Student: What is the starting design, and how does it sit on its target?

The target is a bacterial response regulator receiver domain-containing protein: MTTAQTVLIVEDEFLIRLSACETFTEAGFVVLQAESGEQAVEILSDDSQIDVVFTDIRLGGALTGWDVAEEARIKRPDVRVIYASGNAIDPTRNVSGSQFFGKPYDPEVIVDACRRPAAR

The binder is a nanobody, numbered sequentially along its chain: QVQLQESGGGLVQAGGSLRLSCAASGNIGPRSITGWYRQAPGKEREFVASITYSGDTKYADSVKGRFTISRDNAKNTVYLQMNSLKPEDTAVYYCAVYTRPNPKGSSLKRYWGQGTQVTVSS

Computed backbone of the complex, before any changes:
């Protein structure tokens, strides 16, 4: 059967990131966290298994959540991608099969989305 | 393939100004993002400012209102104007370029400059 999923959470605001990480940990995920797109891309350069990338679109550094998701899919073509969006008007650069959630989000709702089968 | 050269660092009194330049050799492409980062002794490298090829800018909170990033595409150069400098701005400043050489699935490439020292005396 499937082992525990690993999620990379990318969120530049400390308290929001802490809350999301705690919720995912309590739900049984192995949690990796990044406070910037730059840090996320460094984590993604490893060959480690990451099953979910949950990222803000707007991040505090040079890279955005769009860049993070695109990089994740290079080594992990089937990785689940979930974006947190404050404004969905921008021309989309989302990777295929990705999901969006509006801010403010409830981390439990994001966890539930990760438990549904990605194929449907 | 891409080489970056920073210049414009130096010693300046608090309240003073400096302008840093990051000149790229070669064509970095219209999808590039250029960023300035800094690293003070004993601290981790931190983001300062970035600019896209089309001119969209971002700034760290610690420098907003004091620093301005700009670009000259004809010269393949990005500038960081640093005003109202504080001793806390003392660091080695690095530029980085993020680009995708082949837009159809090549990895994001990051190129770093060698760094330029900025020292702000009280």
């Amino acid at each position: 059967m499937t082992t525990a999923q690993t999620v990379l959470i990318v969120e530049d605001e400390f308290l929001i990131r802490l809350s999301a990480c705690e919720t995912f940990t309590e739900a049984g995920f192995v949690v990796l966290q990044a406070e910037s797109g730059e840090q996320a891309v460094e984590i993604l350069s490893d060959d480690s298994q990451i099953d979910v990338v949950f990222t803000d679109i707007r991040l505090g550094g040079a890279l955005t959540g769009w860049d993070v998701a695109e990089e994740a899919r290079i080594k992990r073509p089937d990785v689940r991608v979930i974006y947190a969006s404050g404004n969905a008007i921008d021309p989309t650069r989302n990777v295929s099969g990705s999901q969006f959630f509006g801010k403010p989000y409830d981390p439990e709702v994001i966890v539930d989305a990760c438990r549904r089968p990605a194929a449907r | 393939q891409v080489q970056l050269q920073e210049s414009g660092g130096g010693l300046v009194q608090a309240g003073g100004s400096l302008r840093l330049s990051c000149a790229a050799s070669g064509n970095i492409g219209p999808r590039s993002i250029t960023g300035w980062y800094r690293q003070a002794p004993g601290k981790e490298r931190e983001f300062v400012a970035s600019i896209t090829y089309s001119g969209d800018t971002k700034y760290a909170d610690s420098v907003k209102g004091r620093f301005t990033i700009s670009r000259d595409n004809a010269k393949n150069t990005v500038y960081l104007q640093m005003n109202s400098l504080k001793p806390e701005d003392t660091a080695v400043y690095y530029c980085a370029v993020y680009t995708r050489p082949n837009p159809k699935g090549s990895s994001l490439k990051r190129y770093w400059g060698q760094g330029t020292q900025v020292t702000v005396s009280s």

Tutor: Every structure and outcome here is computed; none comes from an experiment. The binder's I33, F47 and S50 gather around the target's G60–A62 loop, while its K58 hydrogen-bonds to the backbone of target L59 and G61. Binder Y37 hydrogen-bonds to target E38. In CDR3, Y98 and L108 rest against target L63, and L108's backbone bonds to target E71. Binder R100 forms salt bridges with target E70 and E71, and R110 with E42.

Student: Were the binder to carry S106P in CDR3, how would it fare?

Tutor: Likely worse than the starting design. The serine only grazes target I74, yet the mutant has no reliable pose. Proline may restrict the loop's shape.

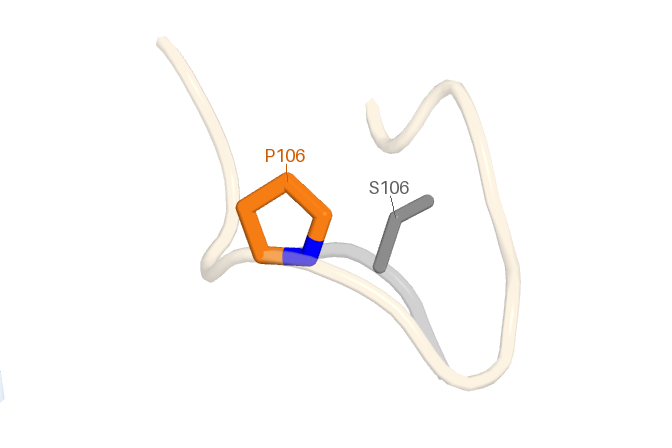
S106P, with no target residue near enough to draw; close-ups show old side chains in gray, new ones in orange and target residues in blue. These views use one predicted model apiece and draw its polar contacts as dashes; only those that persist from model to model count as bonds in the text.

Student: Does the neighboring substitution, S107L, bind more or less avidly?

Tutor: More avidly, by prediction. Serine skims target E71 and I74, whereas leucine packs against both and K75, and binder L108 now packs against E71 too. Even charged residues have hydrocarbon stems that a leucine can cover. This becomes the working design.

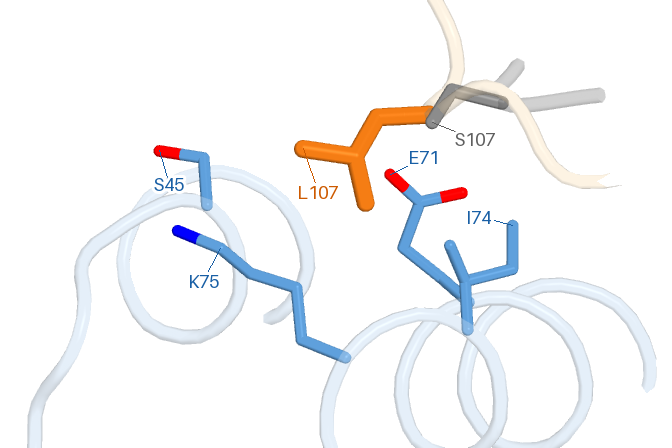
S107L beside target E71, I74 and K75.

Student: What is your verdict on K58F with L107E?

Tutor: A large predicted hindrance, leaving no dependable pose. Phenylalanine cannot make the CDR2 lysine's hydrogen bonds, and glutamate brings negative charge near target E71. Either could be responsible.

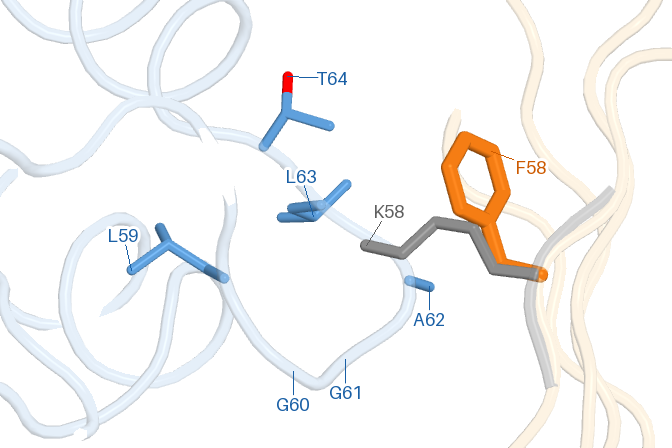
K58F, overlaid on the earlier pose, beside target L59, G60 and G61.

Student: What happens to affinity with K104R in CDR3?

Tutor: Predicted affinity holds steady. Neither side chain keeps a lasting contact with the target, so K104 stays.

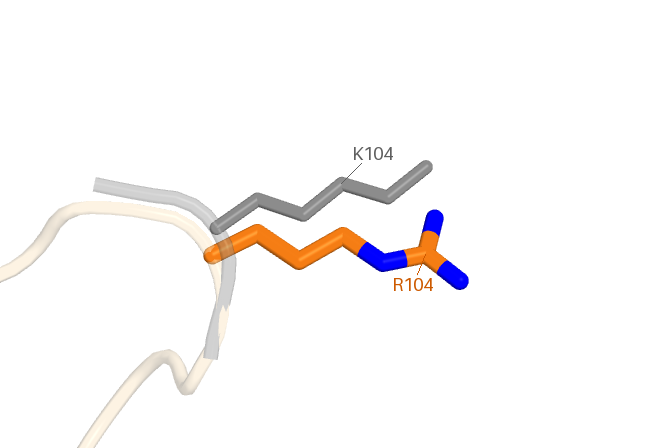
K104R, with no target residue close enough to show.

Student: Is I33T in CDR1 harmful or helpful?

Tutor: Roughly neutral in the model. Threonine, branched like isoleucine but smaller, still rests on target A62. The working design is unchanged.

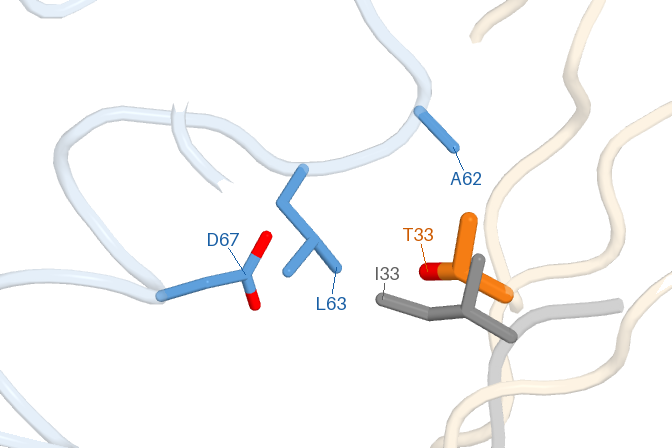
I33T near target A62, L63 and D67.

Student: Would L107N bind better or worse than the working design?

Tutor: Worse, as computed. Asparagine touches target E71 and hydrogen-bonds to it, but gives up leucine's contacts with I74 and K75. Broad nonpolar coverage seems worth more than one exposed hydrogen bond, so leucine stays.

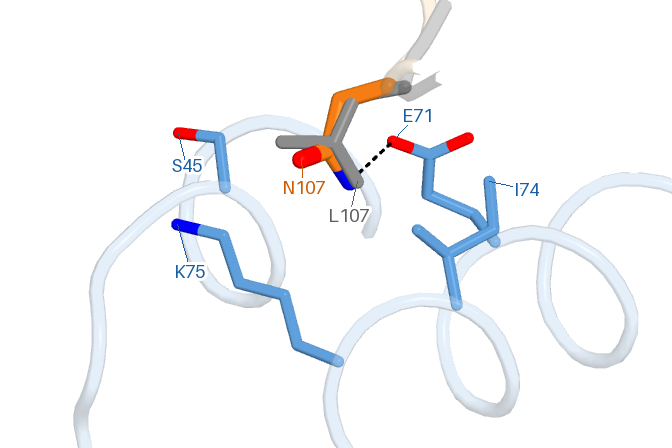
L107N beside target E71, I74 and K75.

Student: How would the binder fare with K58Q and R100I?

Tutor: Likely far worse, and no convincing pose emerges. Isoleucine cannot keep arginine's salt bridge to target E71, and glutamine may not reproduce lysine's bonds to the target loop. Their effects cannot be separated.

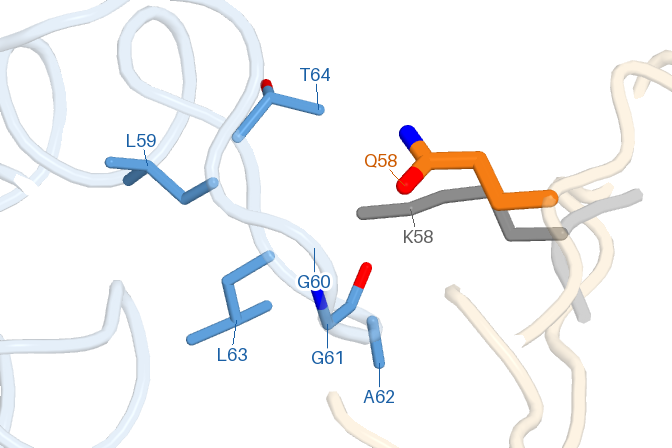
K58Q beside target L59, G60 and G61.

Student: Does a mutant with Y98W and R100M bind more or less avidly?

Tutor: Much less avidly, the prediction says, without a settled pose. Tyrosine fits against target E38 and L63, where tryptophan may be too bulky. Methionine is long like arginine but lacks the charge to pair with target E71.

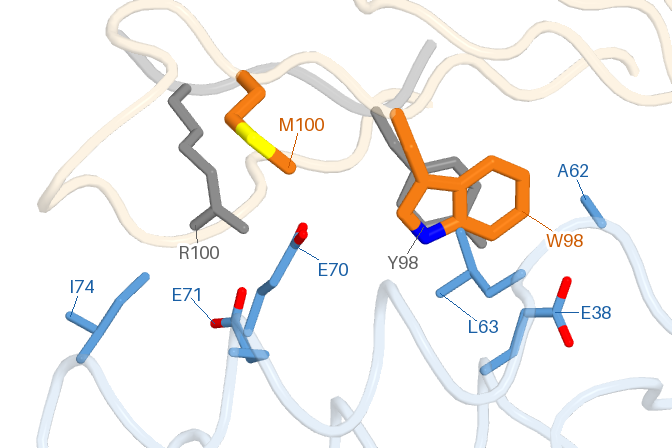
Y98W and R100M among target E38, L63, E70 and E71.

Student: Is K58N with L108I a help or a hindrance?

Tutor: A predicted help. Asparagine keeps the hydrogen bond to target G61's backbone, though not to L59. Isoleucine preserves the backbone bond and packing at target E71 and adds V41 and L63, while binder Y98 gains target A62. Snugger packing may explain it, but neither substitution earns the credit alone. Both enter the working design.

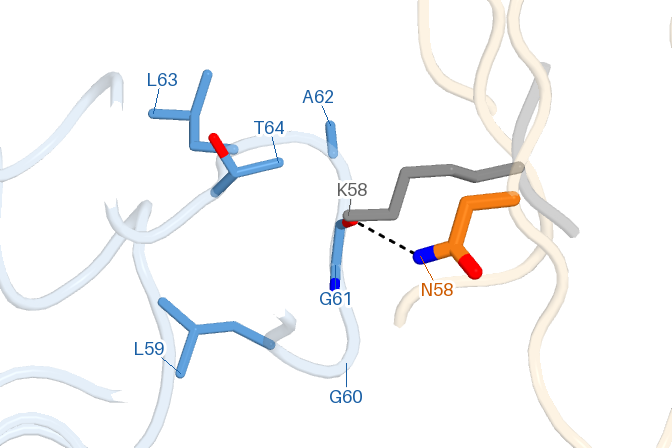
K58N beside target L59, G60 and G61.

Student: What happens to affinity with I33N and Y98K?

Tutor: Predicted affinity falls sharply, and the pose becomes uncertain. The isoleucine touches target A62, and the tyrosine spans E38, A62 and L63. Amide and charged replacements probably suit that largely nonpolar patch poorly.

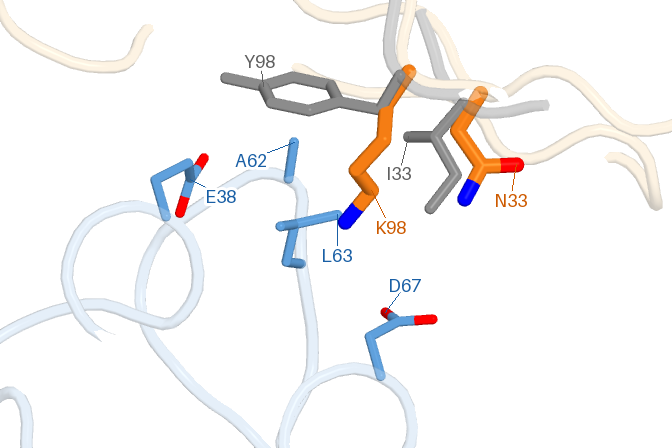
I33N and Y98K, overlaid on the earlier pose, near target E38, A62 and L63.

Student: Is N58E with R100G harmful or helpful?

Tutor: Very harmful in the model, which finds no trustworthy pose. Glutamate cannot donate a hydrogen bond to target G61's backbone, and glycine removes the salt bridge to E71. The pair also makes the binder more negative against an acidic surface.

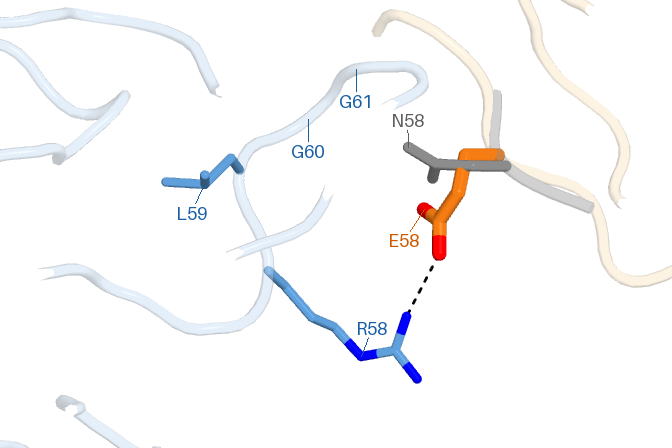
N58E beside target R58, L59, G60 and G61.

Student: Would P103G in CDR3 bind better or worse?

Tutor: About the same, by prediction. Neither residue stays in touch with the target, and P103 is retained.

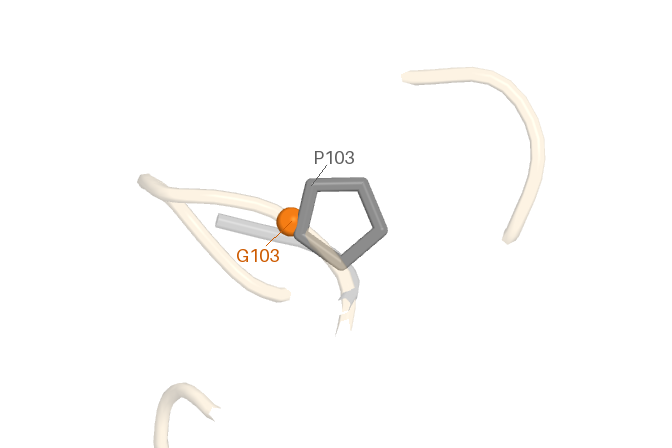
P103G, with no target residue within drawing range.

Student: Were the binder to carry N58D and I108L, how would it do?

Tutor: Likely worse than the working design, so neither is kept. Leucine makes the same contacts as isoleucine with target V41, L63 and E71. Aspartate loses the hydrogen bond to G61 and only brushes it. That suggests the missing donor matters, though the pairing leaves it unproven.

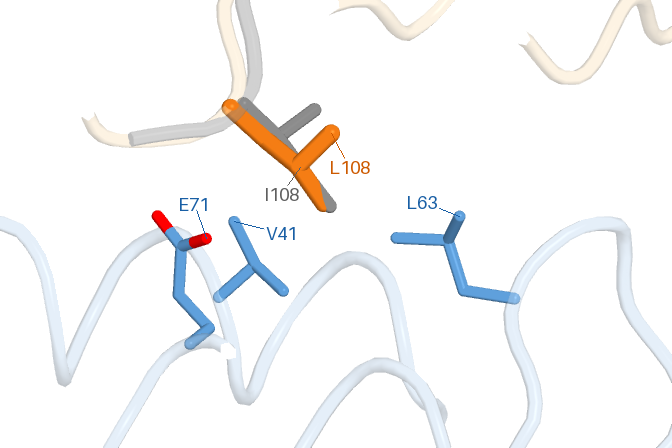
I108L beside target V41, L63 and E71.

Student: Does I108R bind more or less avidly?

Tutor: Far less avidly, as modelled, with no credible pose. Despite the target's nearby acids, isoleucine sits against nonpolar V41 and L63, where a long, charged arginine probably fits badly.

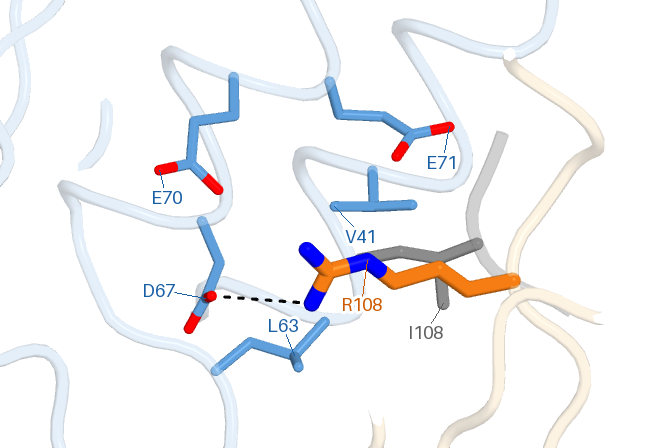
I108R among target V41, L63, D67, E70 and E71.

Student: What is your verdict on I33T in the present working design?

Tutor: A predicted help this time. Both residues pack against target A62, and binder R31 loses a salt bridge to target E70, so the contacts don't explain the gain. The background now includes N58 and I108, which may matter. T33 is carried forward.

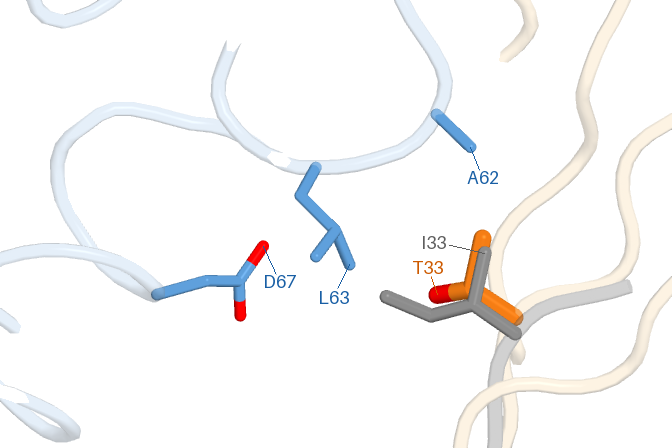
I33T beside target A62, L63 and D67.

Student: What happens to affinity with G105F and I108E?

Tutor: Computed affinity drops steeply, and no firm pose remains. Glycine lies lightly against target I74, where phenylalanine might crowd the CDR3 loop. Glutamate replaces isoleucine's packing on target L63 and E71 with a charge that E71 could repel. Either may contribute.

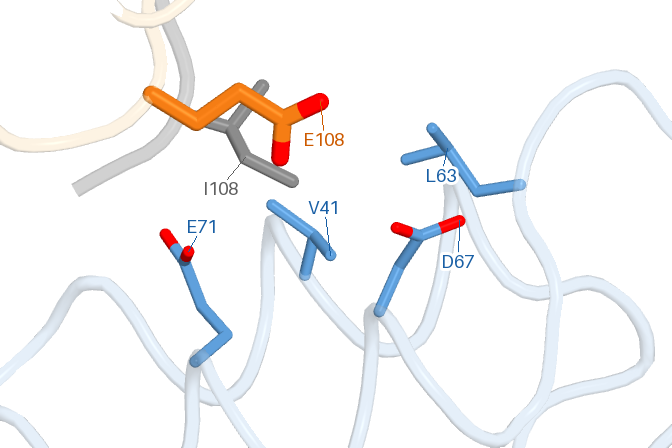
I108E, overlaid on the earlier pose, near target V41, L63, D67 and E71.

Student: Is P30S in CDR1 harmful or helpful?

Tutor: Neither, the model suggests. Proline and serine both lack a persistent target contact, and P30 stays.

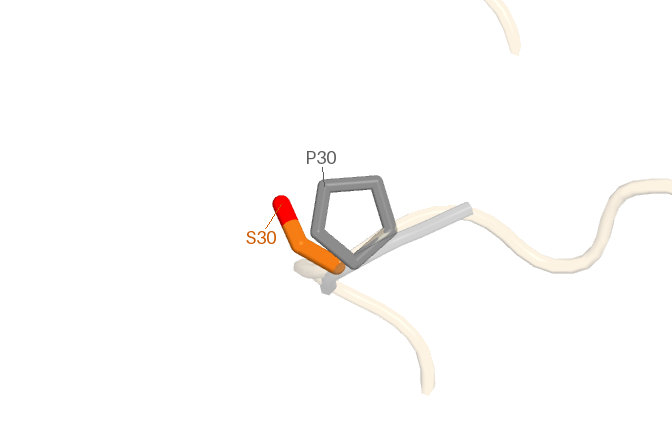
P30S, with no target residue near enough to appear.

Student: Which design comes out best overall?

Tutor: The one carrying I33T, K58N, S107L and L108I. It is predicted to bind far better than the start, with moderate confidence in its interface.

Its sequence is: QVQLQESGGGLVQAGGSLRLSCAASGNIGPRSTTGWYRQAPGKEREFVASITYSGDTNYADSVKGRFTISRDNAKNTVYLQMNSLKPEDTAVYYCAVYTRPNPKGSLIKRYWGQGTQVTVSS

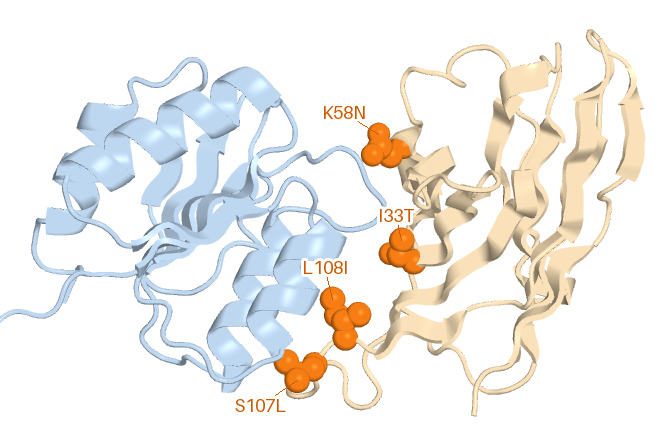
The final complex, with the target pale blue, the binder pale orange and side chains that differ from the start as orange spheres.

Student: What does this target want from a binder?

Tutor: The predictions favor a close fit around the target's L59–L63 loop, supplied by binder T33, F47, S50 and Y98. They also favor a hydrogen-bond donor at binder position 58, where the final asparagine reaches the backbone of target L59 and G61.

Along the target's helix, they favor branched, nonpolar side chains: binder L107 against E71 and I74, and I108 against E71 and the loop's L63, with its backbone bonded to E71. Polar partners meet the target's acids: binder R100 with E70 and E71, R110 with E42, and Y37 with E38. Every mutant lacking R100 fares far worse in prediction, although each carries a second substitution.

The predictions argue against proline at binder position 106, asparagine at 107 and arginine at 108. Less certainly, since the evidence comes from pairs, they discourage replacing Y98 or putting acids at 58, 107 or 108. The substitutions at binder positions 30, 103 and 104, away from the contact surface, make little predicted difference.